Client: The target is an iron-sulfur cluster carrier protein, with this sequence: MSDTSCTHDCNSCGESCTSRQEGPKSFLEPLNPASTVKKVIGIVSGKGGVGKSLVTTMMAVRMNAKGYKTAILDADITGPSIPKAFGITDSGVGMTPNGLMIPATTSTGIEVMSANLVLDNETDPVIWRGPVIAGAVKQFWQEALWENVDYMFVDMPPGTGDVPLTVFQSLPVDGILIVTSPQELVSMIVAKAVNMAKKMNIPILGLVENMSYLNCPGCGTKIHVFGESHIDEVAGIHDLPILARIPIDPNIAAAVDSGTVEYLESPWLDEAVLAAEKA

Our starting design is a 67-residue minibinder: GLERIFRIAERFIRRRAAGASPELRAEFFRILADIRAEAEREGLTEEQVFRKLLRLIFYTKYELKRQ

Folding the sequences together gives this model.
Amino acid sequence: MSDTSCTHDCNSCGESCTSRQEGPKSFLEPLNPASTVKKVIGIVSGKGGVGKSLVTTMMAVRMNAKGYKTAILDADITGPSIPKAFGITDSGVGMTPNGLMIPATTSTGIEVMSANLVLDNETDPVIWRGPVIAGAVKQFWQEALWENVDYMFVDMPPGTGDVPLTVFQSLPVDGILIVTSPQELVSMIVAKAVNMAKKMNIPILGLVENMSYLNCPGCGTKIHVFGESHIDEVAGIHDLPILARIPIDPNIAAAVDSGTVEYLESPWLDEAVLAAEKA
Amino acid sequence: GLERIFRIAERFIRRRAAGASPELRAEFFRILADIRAEAEREGLTEEQVFRKLLRLIFYTKYELKRQ
Repeated sequence: MSDTSCTHDCNSCGESCTSRQEGPKSFLEPLNPASTVKKVIGIVSGKGGVGKSLVTTMMAVRMNAKGYKTAILDADITGPSIPKAFGITDSGVGMTPNGLMIPATTSTGIEVMSANLVLDNETDPVIWRGPVIAGAVKQFWQEALWENVDYMFVDMPPGTGDVPLTVFQSLPVDGILIVTSPQELVSMIVAKAVNMAKKMNIPILGLVENMSYLNCPGCGTKIHVFGESHIDEVAGIHDLPILARIPIDPNIAAAVDSGTVEYLESPWLDEAVLAAEKA
Repeated sequence: GLERIFRIAERFIRRRAAGASPELRAEFFRILADIRAEAEREGLTEEQVFRKLLRLIFYTKYELKRQ
């Protein structure tokens, strides 16, 4: 008698199956077959309010300007609205006839998906708690149409707790940028992010310091408003490059407020862009 | 809980579809009721319900844009 009954355990079966479904032990969320995303770069911070969404936004703007098809997946709905920074509204989303969600597209062609495009975040903040946020991110990854995306930047939930860990476990992140500011305990923030990246076996591309200095309006001298940063020392300890030092600049705030970040000059991000490109 | 999530979705549809045809509004609320019935029948988790409701919200915006 043939011992050919299929156990549906394809790891032990030597036979070719005409239909095989990934088992429940896969932790990565599958991308739908109509979508293509080549590289996923996570933008991470130890807490909110350090400019993580600005870094996410400007990395995408710069990569798109180099001719790459670029996308943003906004997993931090409690932070500043990324769609607002691009001047796009909830009317920019859609759906294909076969049910895939269509991201909003910026004036220069960046694809953006965020809960802020869907719900009135300012009026219904209770809906976007930890497990719901993680679920929405998985759904945006799986069920949105990502049209031949070369680089996706993910604005991760802040911190190193369960929500950002769940998102990292669900997405095929190829590298991360760690965003911090001089007002933080940089050593603690970086150490926690390094530990999380090691746990997930994800490379750290480097550090980005926001609000690093002010250019004096009268003489152009760089002023380190918060004193000398400890970021150089901490970067050395972890053997990580510092890829950007972003100034305190009213033009940055103005561009975000007016939805014109696509046209904002950002030479201070050059090294971070090169690092993400080579990831 | 689940009832809070359904109430938020219902309020969204009432607000955003206020100007839509009665037929389209009825379709949105019928789909919402179908999701609620499935959730009760199948014992769906909050995450499972939210995924279905998120798709309904996208569908609502899509149909309103086409109107």

Where does it sit?

Consultant: On a largely hydrophobic patch of the target that includes V93, M95, V118, W128, V132 and F140, bordered by the charged D90, D124, R129 and E143. The binder's third helix makes most of the contacts, with its first helix alongside. Every structure and outcome here is a computed prediction, untested by experiment.

Client: Binder F50 rests against target W128, V132 and A136. With F to M at position 50, pick the word for predicted binding: stronger or weaker?

Consultant: Neither; about equal. M50 lies against target I127 and V132. Binder I5 picks up target I127, while binder L54 loses target F140. A flexible hydrophobic chain can apparently replace the ring. The start remains our working design, which changes only when a candidate beats it.

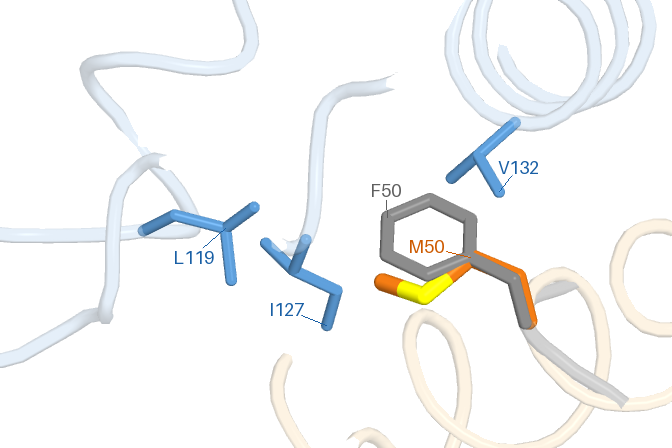
F to M at position 50, with the old binder laid onto the new pose, the old side chain gray, the new one orange, and target L119, I127 and V132 blue. Throughout, dashed lines are the polar contacts of just the one model drawn; the text goes by what most predictions agree on, which may be fewer bonds.

Client: Binder R4 sits near another positive charge, target R129. After R to L at position 4, is binding modelled as more or less avid?

Consultant: Apparently neither. L4 only grazes target V126, and the repulsion it removes probably matters little. R4 stays.

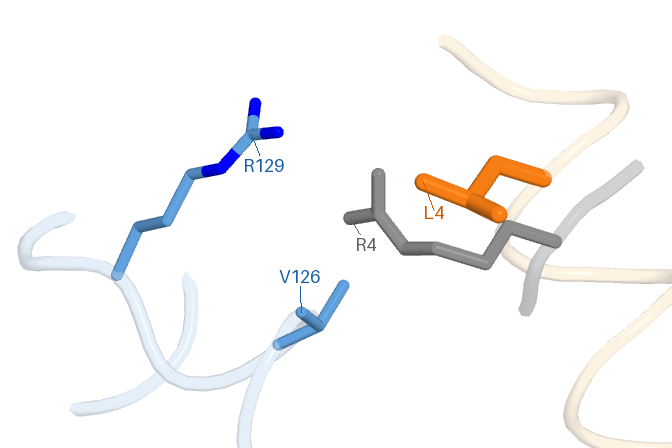
R to L at position 4, with target V126 and R129.

Client: Binder L54 contacts target V118, Q139 and F140. With L to D at position 54, is the candidate expected to hold on as well as before?

Consultant: No, far less well, and no reliable pose emerges. The likely cause is the cost of stripping water from a charged group in hydrophobic surroundings. We keep L54.

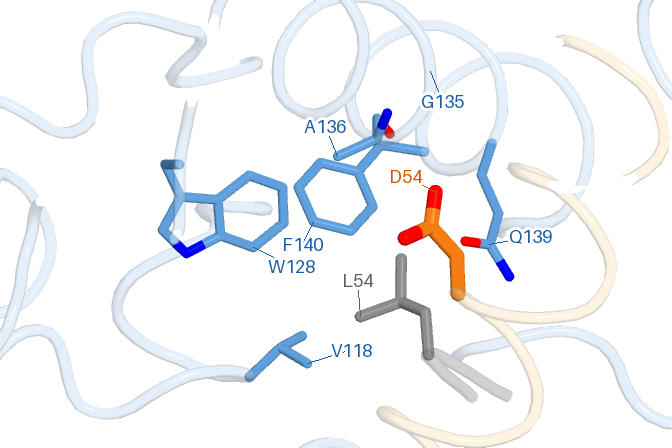
L to D at position 54, with target V118, A136, Q139 and F140.

Client: Binder Y62 lies against target G94 and M95. Is the candidate with Y to S at position 62 predicted to bind more strongly?

Consultant: Yes, far more strongly. S62 keeps both contacts and hydrogen-bonds to the backbone of target M95. Contacts shift elsewhere: binder E47 and R51 reach target G135, while binder K61 loses its hydrogen bonds to the target backbone. Removing the bulky ring may let the helix settle better against this loop. S62 enters the working design.

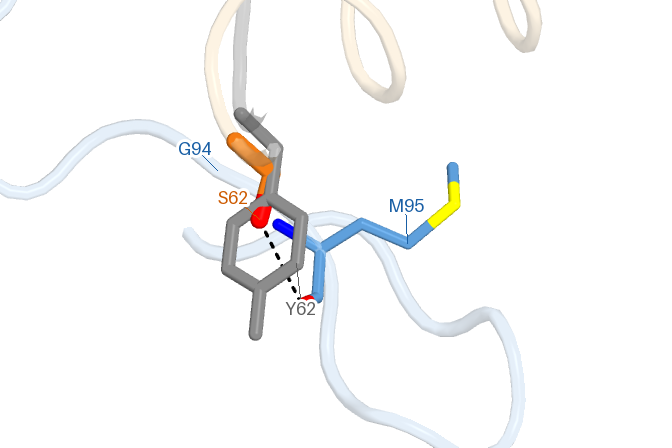
Y to S at position 62, with target G94 and M95.

Client: Binder R51 touches target G135 and Q139, hydrogen-bonds to Q142 and forms a salt bridge with E143. Does R to K at position 51 cost us any predicted binding?

Consultant: No cost; it holds. K51 retains only the packing and backbone hydrogen bond with target Q139, which suggests the other contacts are dispensable. With nothing gained, R51 stays.

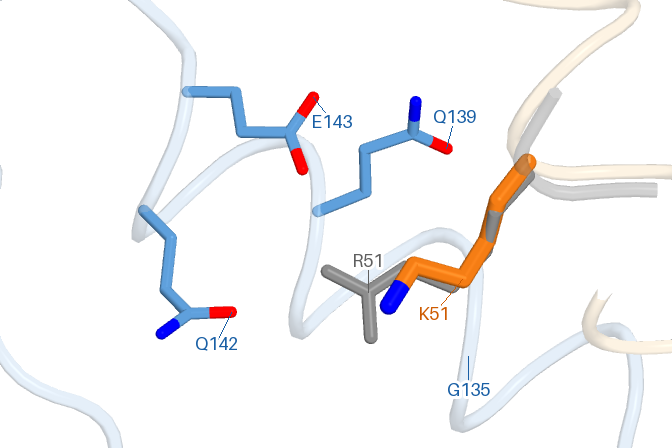
R to K at position 51, with target G135, Q139, Q142 and E143.

Client: Binder K61 forms a salt bridge with target D90 and leans on V118. For K to L at position 61, is computed binding stronger or weaker?

Consultant: Stronger. L61 gives up the salt bridge and fits against target D90 and V93. Nonpolar packing may be worth more here than a charge pair that competes with water. The working design now carries L61 and S62.

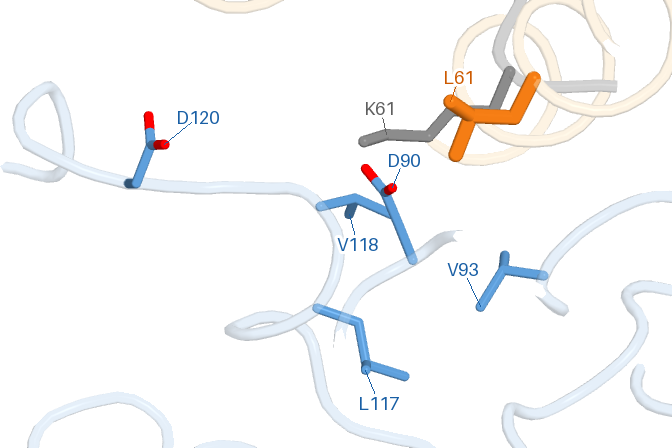
K to L at position 61, with target D90, V93 and V118.

Client: Binder F58 nestles among target V93, M101, M113, V118 and F140, and binder S62 meets target G94 and M95. After F to H at position 58 and S to I at position 62, is predicted binding more or less avid?

Consultant: Far less avid, it seems, with no trustworthy pose to inspect. Histidine may be too polar for that pocket, and isoleucine may crowd the loop, but their effects can't be separated. Neither is kept.

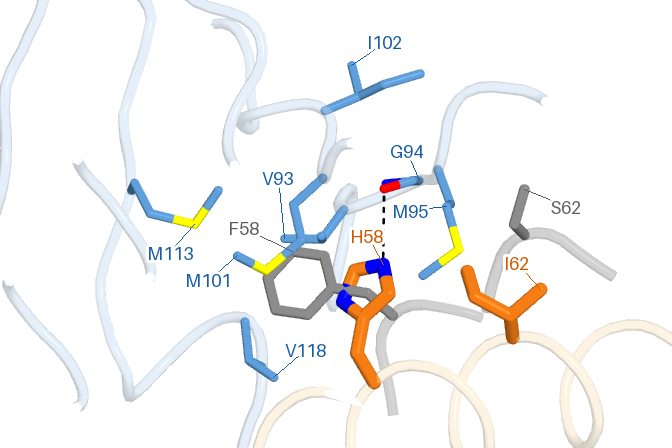
F to H at position 58 and S to I at position 62, with target V93, G94, M95, M101, M113 and V118.

Client: Binder R51 still engages target G135, Q139 and E143. With R to Y at position 51, does the modelled binder hold on as well?

Consultant: No, less well. Y51 touches and hydrogen-bonds to target Q139, but binder L54 loses its contact with that residue. Lysine also lacks the salt bridge, so the rigid ring or the missing positive charge is a likelier cause. We keep R51.

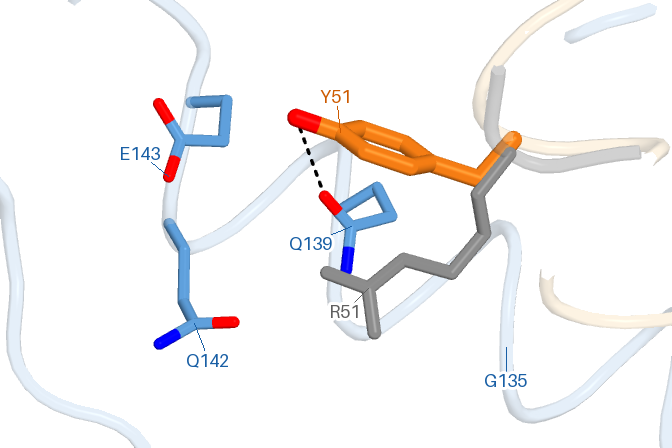
R to Y at position 51, with target G135, Q139, Q142 and E143.

Client: Binder R15 has no lasting target contact, and binder E46 just brushes target V132. Are R to H at position 15 and E to F at position 46 together predicted to strengthen binding?

Consultant: No, they appear to weaken it. H15 finds no steady partner. F46 presses on target V132, but binder E47 and R51 lose target G135, and binder F50 loses target L119. The new ring may displace its neighbours, though neither swap is isolated. Both are dropped.

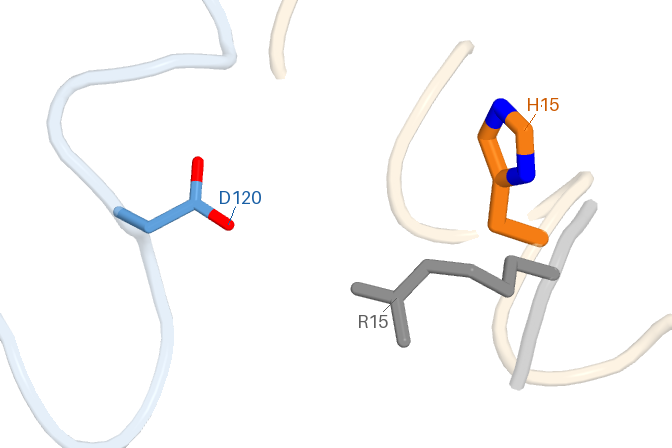
R to H at position 15, with target D120.

Client: Does R to N at position 15 alone, replacing that unengaged arginine, cost any computed binding?

Consultant: No, it holds level. N15 is equally unengaged. Salt bridges appear from binder R11 to target D124 and binder E46 to target R129, without evident benefit. The working design is unchanged.

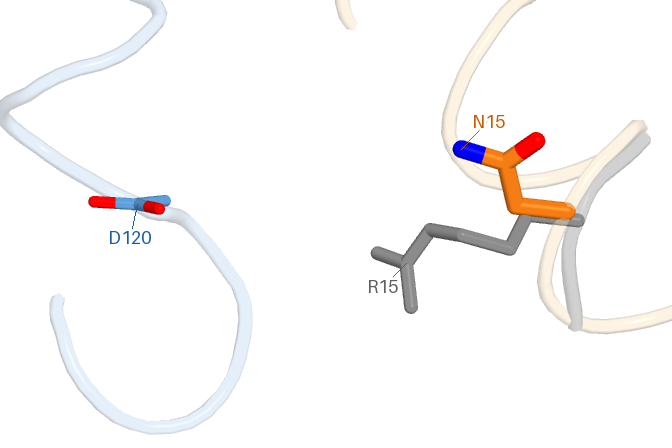
R to N at position 15, with target D120.

Client: Binder S62 touches target G94 and M95 and hydrogen-bonds to the latter's backbone. Pick the word for predicted binding with S to G at position 62: stronger or weaker?

Consultant: Neither; about equal. G62 merely skims target V93, G94 and M95, without the hydrogen bond. Serine's advantage over tyrosine therefore probably comes mostly from being small. S62 stays.

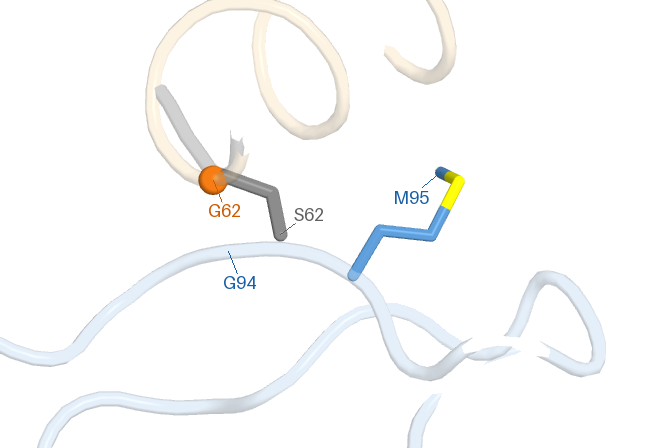
S to G at position 62, with target G94 and M95.

Client: Take R to K at position 15 with E to W at position 46, where the old residues offer only the glutamate's light touch on target V132. Is modelled binding more or less avid?

Consultant: Less avid, it seems. K15 grazes target D120, and W46 lies on target I127 and V132. However, binder F50, R51 and L54 lose target L119, G135 and A136, respectively. Both candidates with a ring at 46 do worse, which points to bulk there without proving it. Neither swap is adopted.

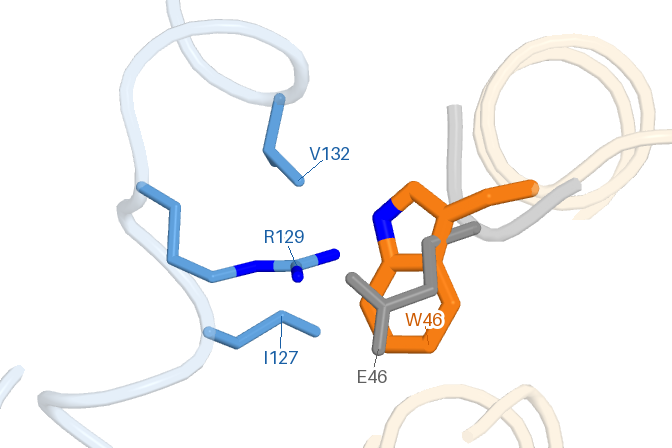
E to W at position 46, with target I127, R129 and V132.

Client: Binder L54 now sits against target A136, Q139 and F140. With L to N at position 54, is the candidate expected to hold on as well?

Consultant: No, less well. N54 hydrogen-bonds to target Q139 and touches F140, but loses A136. Even an uncharged polar group seems a poor substitute for leucine's hydrophobic surface, so L54 stays.

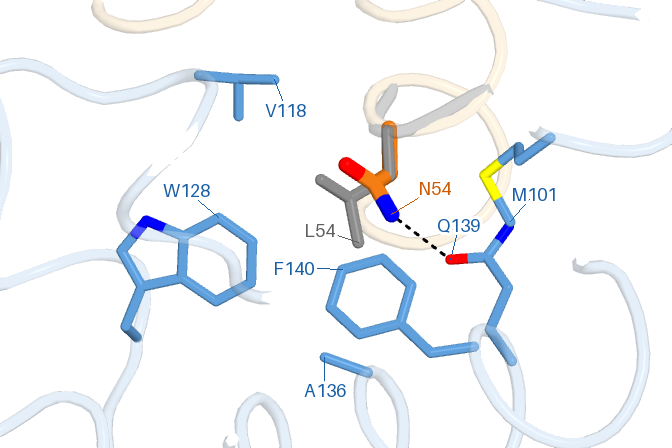
L to N at position 54, with target A136, Q139 and F140.

Client: Binder R4 now forms a salt bridge with target D124, and both it and binder I5 touch target I127. With R to P at position 4 and I to F at position 5, is binding predicted to be stronger?

Consultant: Yes, it appears stronger. P4 has no persistent contact, F5 rests on target V132, and binder E46 gains a salt bridge to target R129. The ring may cover this hydrophobic edge better, and proline is often tolerated near the start of a helix, but neither can take the credit alone. Both join the working design.

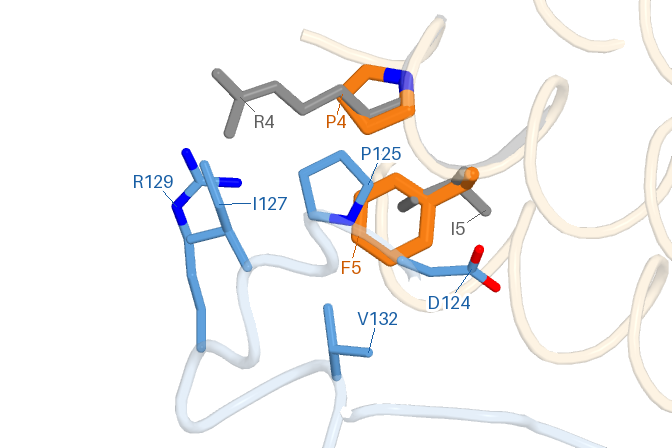
R to P at position 4 and I to F at position 5, with target D124, I127, R129 and V132.

Client: Binder F58 contacts target V93, G94, M101, M113, V118 and F140. Binder K65 touches target G92 and hydrogen-bonds to the V93 backbone. Do F to L at position 58 and K to L at position 65 cost us predicted binding?

Consultant: Yes, some is lost. L58 reaches only target G94 and M101, and L65 makes no stable contact. An underfilled pocket, the missing hydrogen bond or both could be responsible. We keep F58 and K65.

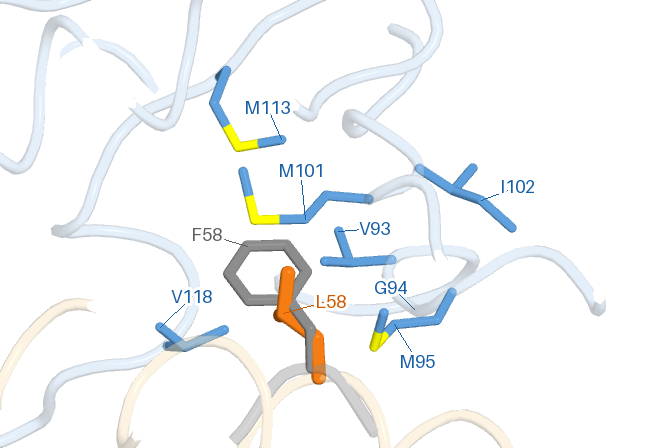
F to L at position 58, with target V93, G94, M101, M113 and V118.

Client: Binder F12 leans on target V118, and binder L54 on target A136, Q139 and F140. With F to Y at position 12 and L to T at position 54, is computed binding stronger or weaker?

Consultant: Weaker. Y12 keeps target V118 and hydrogen-bonds to target D90. T54 retains only target Q139, and binder F58 loses target F140. Threonine may be too short and polar, though a cost from tyrosine can't be excluded. Both are set aside.

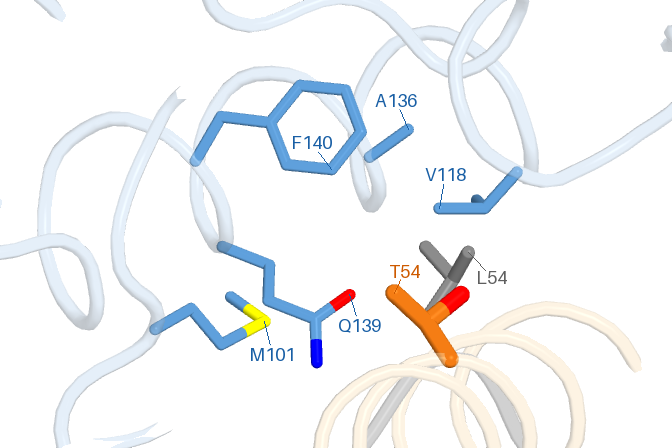
L to T at position 54, with target A136, Q139 and F140.

Client: Binder F50 covers target L119, W128, V132 and A136, beside binder L54 on target A136, Q139 and F140. After F to M at position 50 and L to K at position 54, is predicted binding more or less avid?

Consultant: Far less avid, and the pose is too uncertain to assign contacts. Methionine alone is tolerated in the starting design, so a buried charge at 54 is the likelier cause. Neither swap is kept.

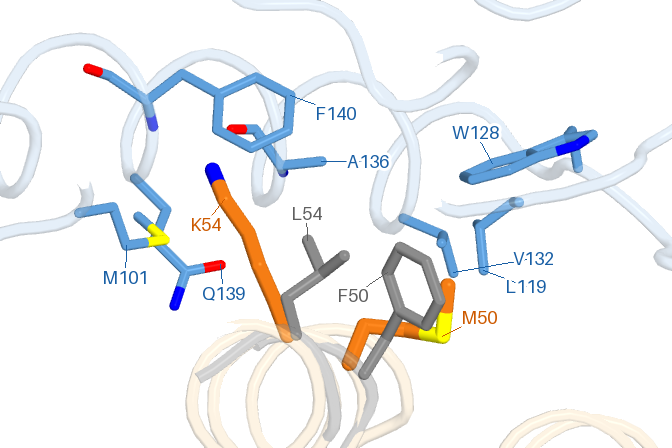
L to K at position 54 and F to M at position 50, laid onto the earlier design's pose, with target W128, V132, A136 and F140.

Client: Which design comes out best overall?

Consultant: The one carrying P4, F5, L61 and S62. It is predicted to bind far better than the start, with a confidently modelled interface: GLEPFFRIAERFIRRRAAGASPELRAEFFRILADIRAEAEREGLTEEQVFRKLLRLIFYTLSELKRQ

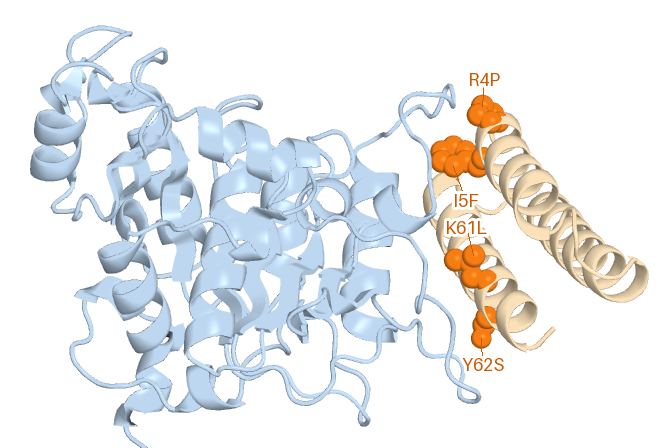
The whole final complex, with the target pale blue, the binder pale orange and side chains that differ from the start as orange spheres.

Client: So what does this target want from a binder?

Consultant: The predictions favor a hydrophobic face on the third helix: leucine at 54 against target A136, Q139 and F140, phenylalanine at 58 in the pocket around target M101, M113 and V118, and phenylalanine or methionine at 50. Beside the target loop from D90 to M95, they favor leucine at 61 and a small residue at 62. Arginine or lysine suits 51, and on the first helix, proline at 4 and phenylalanine at 5 help as a pair.

They disfavor polar and especially charged residues at 54, tyrosine at 51 or 62, and probably large rings at 46. Overall, close nonpolar packing without crowding seems to count for more than any single salt bridge or hydrogen bond.